# Side-chain replacements in a minibinder for a lipocalin-like domain

The target was a lipocalin-like domain protein from Bacteroidota.

Target sequence: MKKAFALILLVFSVYSVMAQTNNTRSKPNKGKIIAPRGGQSSMFPLAGTWTLKAAEVILPDGTHITDPGLGKDAKGVLMIDAEGQYSLQIFKTDRPKFASGDKKRGTPGEYASALLGLSTHAGHIKIDTAKKLLQFDIDYAAYPNWEHTSQTRQYTLKGDELYYQLPANAGAGTIAASIWTRVRSK

Starting binder sequence: SSTEKDIEEMRRQVVPAAGRMFEKRLKNAEETGDKSVTLASAQAQAERDIETMTREVLALMSQH

Co-folded model of the target and the binder:
């Protein structure tokens, strides 16, 4: 009991370096890749507008916590057209405004908070329905190191809920996961 | 700072998972007769698990 509190205090004395670089190498996949609108049905299964339900991290014991970089009230939209082009945006809702009111005159902390409290990327989505893999081919991203990379996720689609996470074989015991709800427009 | 508060809150969130992993480690050692697992070694591993989970959560932030 008291030793757990000592662990917490020890952590305060050490500032951990955050590794922001994620290199997701393309894996050889022999499963079927489904590109939208290639003479198939006119409906790409993931087409639609989706709102963020949760941005989570899964701990090694299987429990889910809110992604601390985005917080519990994060808002997001994922738009996917019939051709598989997409735009993904997630924002932490309590990012401080710039005191100057001028985007060119932020403080270092204001610029950092604005960038660290978001996840945005756009490009093209491919899926492999046999292996349940979703691939983001990223053309544009707020974090420049993601541009012109591919990121693979394990996904499930249950009606109007899209779930995806880093693949289980990614080597880390802790896994990022995202949950989206389809908006029904009529 | 708000960054320090966010890191402290994250650590509070991972401590219960480390506790469950600690209890599972002790139970498994008892069931398998693994005498290399002691209370002290399991507690030390729980400390390392907290640090590892904290670092991994920080590294994965915003990868959605």
């Amino acid at each position: 009991m008291k030793k757990a509190f000592a662990l917490i205090l020890l952590v305060f004395s050490v500032y951990s370096v955050m590794a922001q670089t994620n290199n997701t190498r393309s894996k050889p996949n022999k499963g079927k890749i489904i590109a939208p609108r290639g003479g198939q049905s006119s409906m790409f299964p993931l087409a639609g507008t989706w709102t963020l339900k949760a941005a989570e991290v899964i701990l090694p014991d299987g429990t889910h916590i809110t992604d601390p970089g985005l917080g519990k009230d994060a808002k997001g939209v994922l738009m996917i057209d019939a051709e598989g082009q997409y735009s993904l945006q997630i924002f932490k809702t309590d990012r401080p405004k710039f005191a100057s009111g001028d985007k060119k005159r932020g403080t270092p902390g204001e610029y950092a908070s604005a960038l660290l409290g978001l996840s945005t990327h756009a490009g093209h989505i491919k899926i492999d329905t046999a292996k349940k893999l979703l691939q983001f081919d990223i053309d544009y991203a707020a974090y420049p190191n993601w541009e012109h990379t591919s990121q693979t996720r394990q996904y499930t689609l249950k009606g109007d809920e899209l779930y995806y996470q880093l693949p289980a074989n990614a080597g880390a015991g802790t896994i990022a996961a995202s949950i989206w709800t389809r908006v029904r427009s009529k | 700072s708000s960054t320090e508060k966010d890191i402290e809150e994250m650590r509070r969130q991972v401590v219960p998972a480390a506790g469950r992993m600690f209890e599972k480690r002790l139970k498994n050692a008892e069931e398998t007769g693994d005498k290399s697992v002691t209370l002290a070694s399991a507690q030390a591993q729980a400390e390392r698990d907290i640090e590892t989970m904290t670092r991994e959560v920080l590294a994965l932030m915003s990868q959605h």

All structures and outcomes described here came from computational prediction, not measurement, and real binding may differ.

## Arg11Tyr + Leu58Ile

Arg11Tyr + Leu58Ile raised predicted affinity, and the candidate became the parent sequence. Neither original residue had engaged the target consistently. In a shifted pose, Tyr11 on the binder's first helix lay against target Ile8, while Ile58 on the second helix met target Val11 and Met18. Binder Ser2 also gained a hydrogen bond to target Asp94. The added nonpolar contact may have helped, although neither replacement was tested alone.

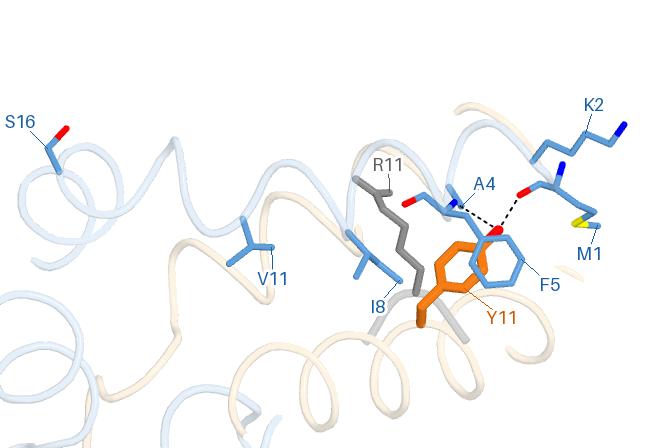
Arg11Tyr near target Phe5, Ile8 and Val11, with the old side chain in gray, the new one in orange and target residues in blue. Dashes in these pictures mark polar contacts in a single prediction; the description keeps to bonds found in a majority of the models.

## Ser1Tyr

With Ser1Tyr, the ranking was essentially unchanged, so the parent sequence was kept. Neither side chain found a lasting partner from the binder's N-terminus. As the binder moved, its Leu60 gained contact with target Leu166 and Ala168, but its Ser2 let go of target Asp94, changes that perhaps offset each other.

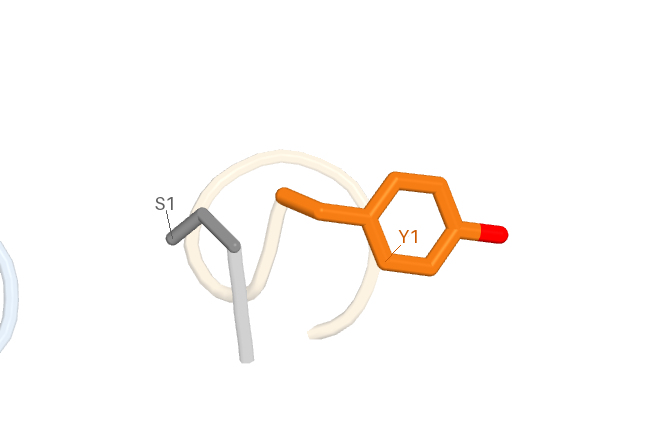
Ser1Tyr, with the old binder superimposed on the new pose and no target residue near enough to draw.

## Glu4Trp

The Glu4Trp candidate ranked lower and was dropped. Glu4, early in the binder's first helix, had rested against target Phe12, whereas tryptophan formed no stable contact despite its large aromatic surface. The binder settled differently, and a new hydrogen bond from its Thr3 to target Lys92 apparently did not compensate.

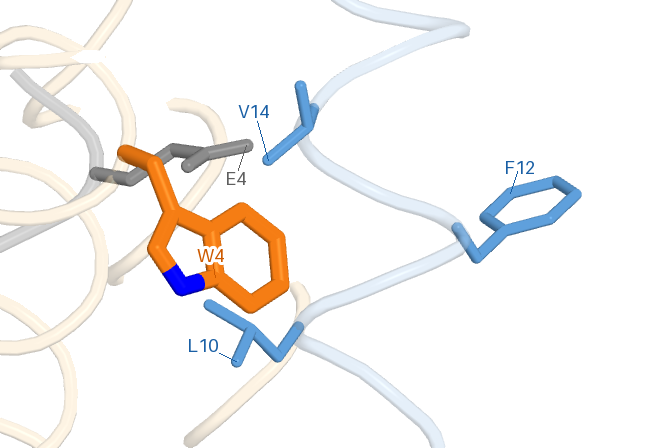
Glu4Trp with target Leu10, Phe12 and Val14.

## Leu60Val

Leu60Val left predicted affinity about level and was not adopted. At the end of the binder's second helix, leucine had covered target Thr174, Ile175 and Ala176. The shorter valine kept Ala176 and met target Val57 in an adjusted pose, suggesting that this patch could accommodate more than one aliphatic shape.

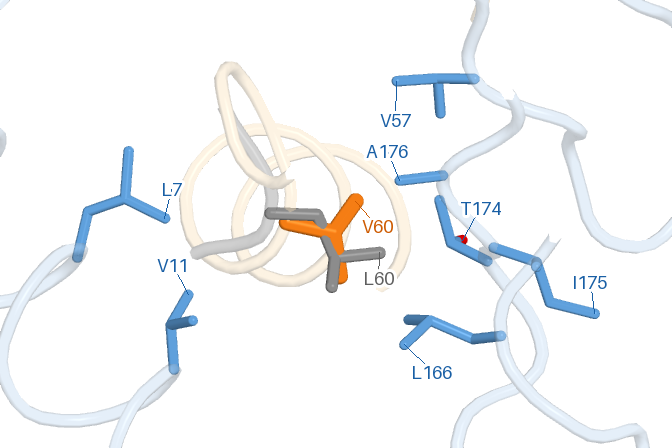
Leu60Val among target Val57, Thr174, Ile175 and Ala176.

## Glu56Ser + Val57Leu

Predicted affinity fell with Glu56Ser + Val57Leu, and the parent sequence stood. Locally, the second helix seemed well served: Ser56 preserved glutamate's hydrogen bond to target Thr174 and added bonds to the backbone of Ala172 and Thr174. Leu57 retained valine's contacts with target Val57 and Pro68 and also reached Thr174. The binder shifted, however, separating its Val14 from target Leu59 and its Ile58 from target Met18. Such losses elsewhere may have outweighed the local gains.

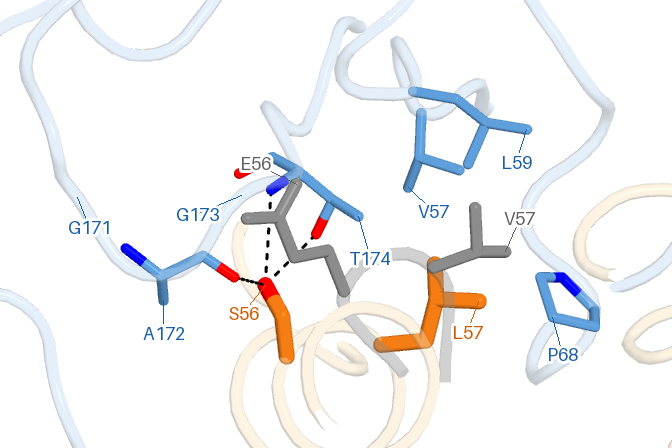
Glu56Ser + Val57Leu beside target Val57, Pro68, Ala172 and Thr174.

## Ser62Gly

Ser62Gly ranked higher and was carried forward. In the binder's C-terminal tail, serine had touched target Leu70 and hydrogen-bonded to the backbone of Leu116. Glycine gave up both interactions but kept the main-chain hydrogen bonds to target Asp67 and Ser119. Because glycine can adopt backbone angles unfavorable to other residues, it may have let the tail sit with less strain in the altered pose.

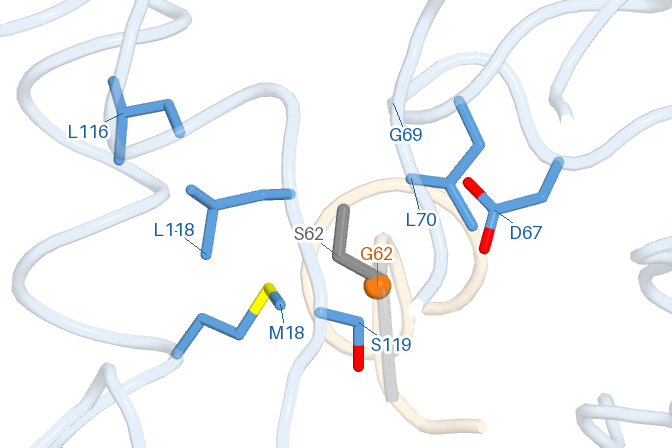
Ser62Gly near target Asp67, Leu70, Leu116 and Ser119.

## Asp6Val + Ala59Ile

Asp6Val + Ala59Ile gave much lower predicted affinity and was discarded. Asp6, in the binder's first helix, had formed a salt bridge with target Lys92, though it also lay near the like-charged Asp94. Valine kept the contact with target Pro68 and added Gly69, but could not pair with lysine. On the second helix, Ile59 merely grazed target Thr21, much as alanine had grazed Asn22. The repositioned binder also lost nonpolar contacts with target Val57, Leu59 and Ile65, so the salt bridge was only one possible cause.

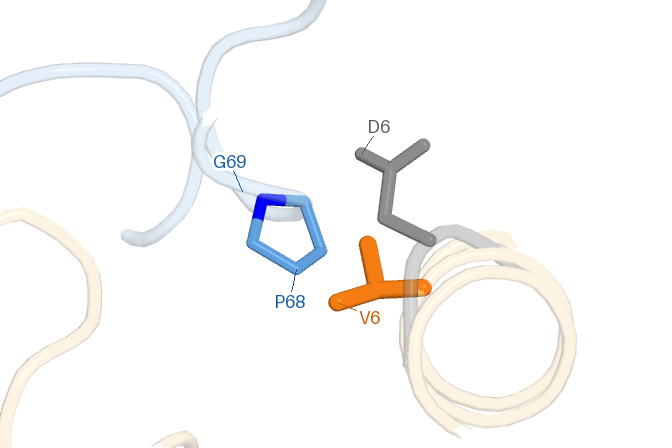
Asp6Val beside target Pro68 and Gly69, with the old binder superimposed on the new pose.

## Glu8Ile + Ala59Val

The candidate bearing Glu8Ile + Ala59Val ranked far lower and was set aside. Binder Glu8 and Ala59 had only brushed target Leu7 and Asn22, respectively, and their replacements found no regular partners. Binder Met10 and Val14 meanwhile lost their hold on target Ile65 and Leu59. Both new residues were β-branched and less suited to a helix, which might have disturbed the binder's shape.

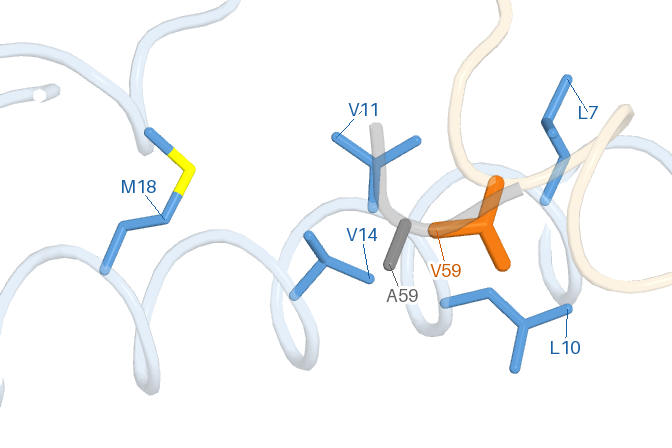
Ala59Val with target Leu7, Leu10, Val11, Val14 and Met18.

## Asp6Asn + Ala17Ile + Arg20Pro + Met61Leu

Together, Asp6Asn + Ala17Ile + Arg20Pro + Met61Leu ranked far below the parent sequence, which was retained. The candidate could not be placed reliably, leaving its contacts unknown. Previously, binder Asp6 had paired with target Lys92, Ala17 had skimmed target Leu59 and Asp61, and Met61 had covered target Pro68 and Gly69. Binder Arg20 had made a salt bridge to target Asp61 and a hydrogen bond to Thr63. Proline could supply neither and tends to break helices, making it a plausible but unproven culprit.

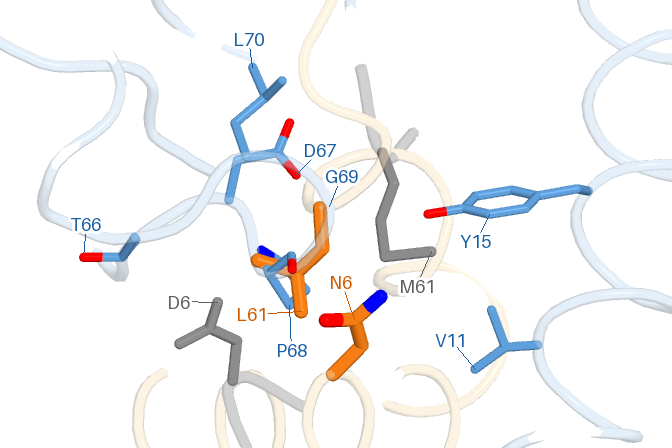
Asp6Asn and Met61Leu near target Asp67, Pro68 and Gly69, with the candidate superimposed on the earlier design's pose.

## Glu4Gln + Ile7Lys + Val57Ile + His64Asn

Predicted affinity was lower for Glu4Gln + Ile7Lys + Val57Ile + His64Asn, and none was kept. The binder's terminal His64 had nestled among target Ala55, Leu70, Ile90, Ala176 and Ala177. The smaller asparagine retained only Ile90 from this group, and kept the hydrogen bond to target Ser178 but not that to Asp67. Binder Lys7 lost isoleucine's contact with target Pro68, Ile57 added one with target Leu59, and position 4 was unengaged before and after. Reduced nonpolar packing in the shifted complex may explain the decline.

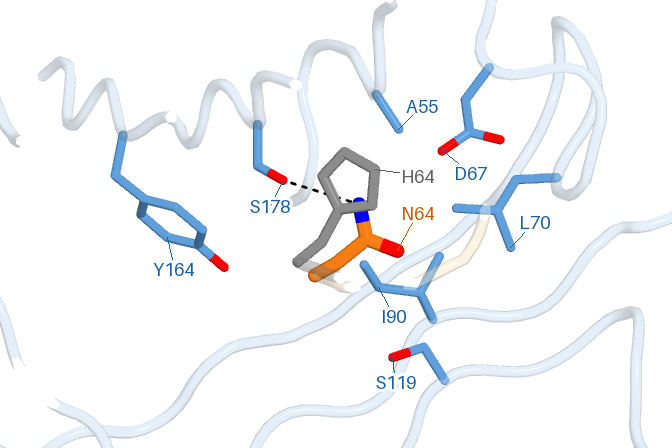
His64Asn among target Ala55, Asp67, Leu70, Ile90 and Ser178.

## Glu9Lys + Gln43Glu + Val57Thr + Ala59Asp

Glu9Lys + Gln43Glu + Val57Thr + Ala59Asp ranked higher, and all passed into the parent sequence. Binder Thr57, similar in shape to valine, preserved the contacts with target Val57 and Pro68. Binder positions 9 and 43 stayed clear of the target, and Asp59 lost alanine's faint contact with target Asn22. The contacts did not explain the gain, though charged residues may have suited these apparently exposed helical sites.

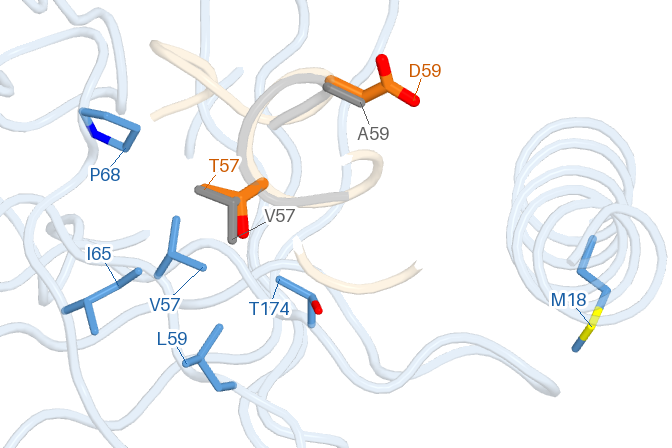
Val57Thr and Ala59Asp with target Met18, Val57, Leu59 and Pro68.

## Ile7Lys + Arg20Tyr

A large drop in predicted affinity followed Ile7Lys + Arg20Tyr, and the pair was rejected. No dependable binding arrangement emerged. Binder Ile7 had only lightly touched target Pro68, whereas Arg20 had bonded to target Asp61 and Thr63. Tyrosine lacked the charge for that salt bridge, a likely cost, although Lys7 had also appeared in an earlier lower-ranking candidate.

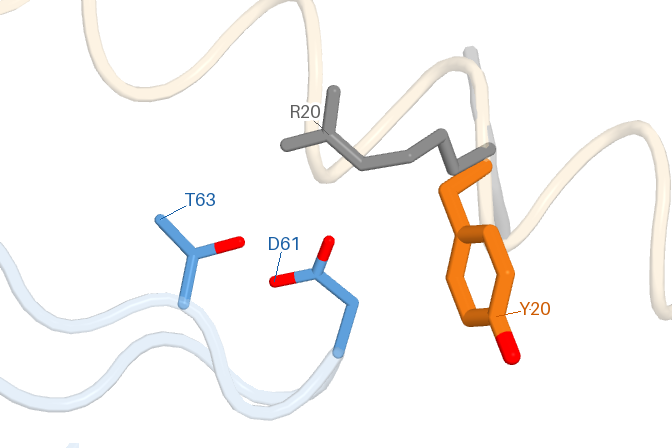
Arg20Tyr beside target Asp61 and Thr63, with the candidate superimposed on the earlier design's pose.

## Pro16Glu

Pro16Glu yielded higher predicted affinity and joined the parent sequence. Neither residue maintained contact with the target, so the benefit was probably indirect. Proline lacks the amide hydrogen needed for helical hydrogen bonding, and glutamate may have steadied the binder's first helix between the interface residues Val14 and Arg20.

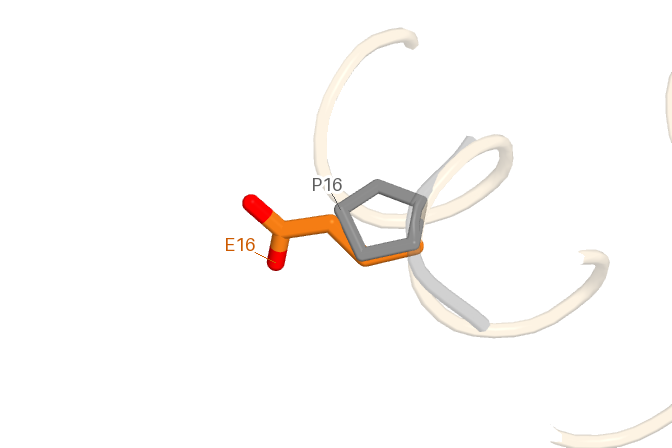
Pro16Glu, with the old binder superimposed on the new pose and no target residue within drawing range.

## Glu4Ala + Met21Arg + Glu56Met + Gly62Asn

The combination Glu4Ala + Met21Arg + Glu56Met + Gly62Asn ranked much lower and went no further. Binder Met21 had lain across target Pro60 and Asp61, but arginine scarcely reached Pro60. Met56 still touched target Thr174, yet lost glutamate's hydrogen bonds to the loop containing Ala172 and Thr174. In the displaced binder, Asn62 restored the contacts serine had once made with target Leu70 and Leu116, while position 4 remained free. The losses at 21 and 56 offered the most direct explanation, though no replacement was isolated.

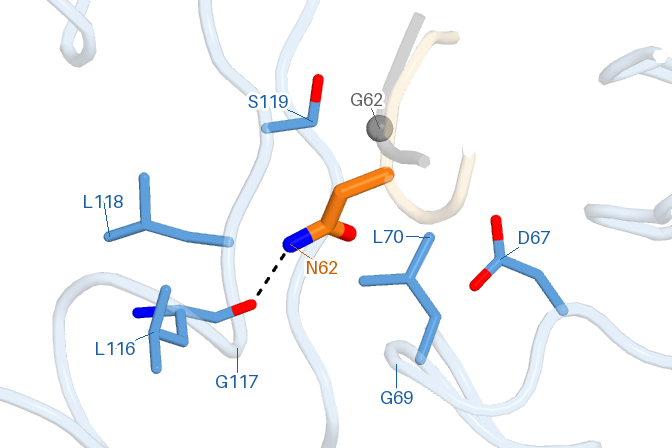
Gly62Asn near target Asp67, Leu70, Leu116 and Ser119.

## Glu4Ala + Asp6Asn + Ile7Leu + Gln63Glu

Glu4Ala + Asp6Asn + Ile7Leu + Gln63Glu made little difference to the ranking, and the parent sequence remained. Binder Asn6 exchanged the salt bridge with target Lys92 for a hydrogen bond to the backbone of Pro68, also removing the like-charge pairing with Asp94. Leu7 engaged target Pro68 more fully and reached target Val14, while position 4 again had no partner. In the tail, Glu63 traded glutamine's packing against target Leu166 for glancing contacts, including Trp146 and Arg153. Gains and losses may have cancelled.

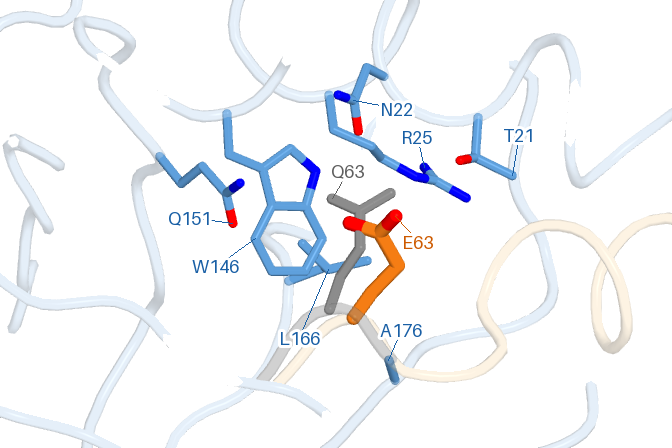
Gln63Glu with target Arg25, Trp146, Gln151 and Leu166.

## Met21Asn

On its own, Met21Asn lowered predicted affinity and was not retained. Methionine had extended from the binder's first helix to target Pro60 and Asp61. The short, polar asparagine held neither, and the binder moved, bringing its Thr54 against target Leu10. Together with the earlier arginine, this suggested a preference for a flexible nonpolar side chain against the proline ring.

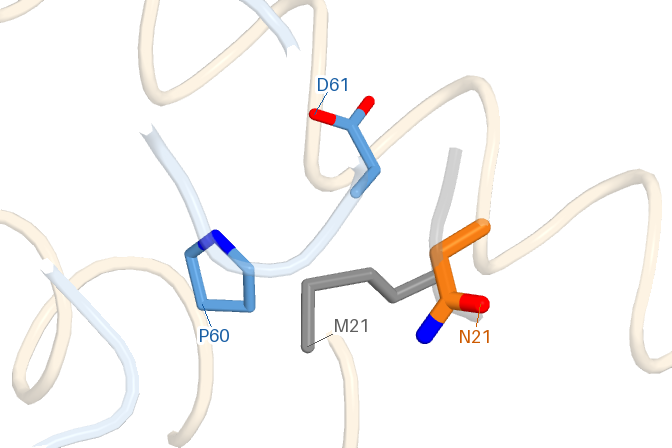
Met21Asn beside target Pro60 and Asp61.

## His64Ile

His64Ile ranked about even with the parent sequence, which was left unchanged. Isoleucine gave up histidine's hydrogen bonds to target Asp67, Ala177 and Ser178, but kept the main-chain bond to Tyr164. It also retained the packing against target Ala55 and Ile90 and extended it to Leu70 and Ala176. Although the tail's Gly62 lost its bond to target Ser119 as the binder adjusted, the extra nonpolar contact appeared to compensate.

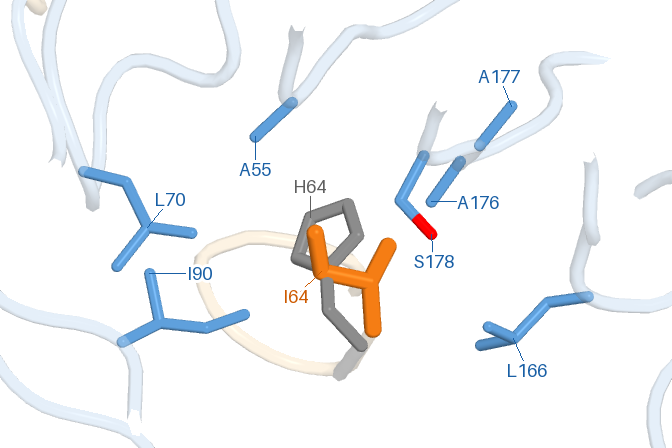
His64Ile among target Ala55, Leu70, Ile90, Ala176 and Ser178.

## The resulting design and the target's preferences

The best design combined Glu9Lys + Arg11Tyr + Pro16Glu + Gln43Glu + Val57Thr + Leu58Ile + Ala59Asp + Ser62Gly. It ranked far higher than the starting binder, and its interface was predicted with confidence.

Final binder sequence: SSTEKDIEKMYRQVVEAAGRMFEKRLKNAEETGDKSVTLASAEAQAERDIETMTRETIDLMGQH

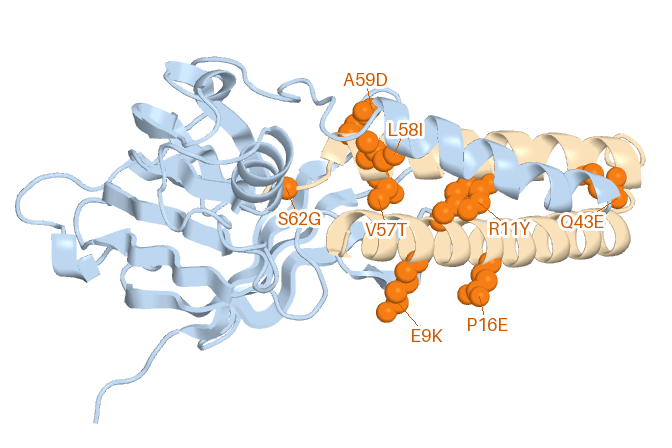
The whole final complex, with the target in pale blue, the binder in pale orange and side chains that differ from the start as orange spheres.

The predictions favored a nonpolar surface formed by binder Met10, Val14, Met21, Met53 and Met61 against target Leu59, Pro60, Ile65 and Pro68. Binder position 60 accepted leucine or valine near target Ala176, and position 57 suited a compact threonine or valine against target Val57 and Pro68.

Around this surface, the preferred designs kept binder Arg20 paired with target Asp61, and binder Glu56 hydrogen-bonded to the target's Thr174 loop. Binder Asp6 paired with target Lys92, though asparagine was tolerated in one combination. The binder's tail fared best with glycine at 62, bonding through its main chain, and with histidine or isoleucine at 64 to fill the pocket by target Ala55 and Ile90.

The predictions argued against proline at binder position 16, tryptophan at 4 and asparagine at 21. Less certainly, because the evidence came from combined replacements, they also disfavored losing Arg20 or Glu56, lysine at 7, larger side chains at 57 and β-branched hydrophobic residues at 59.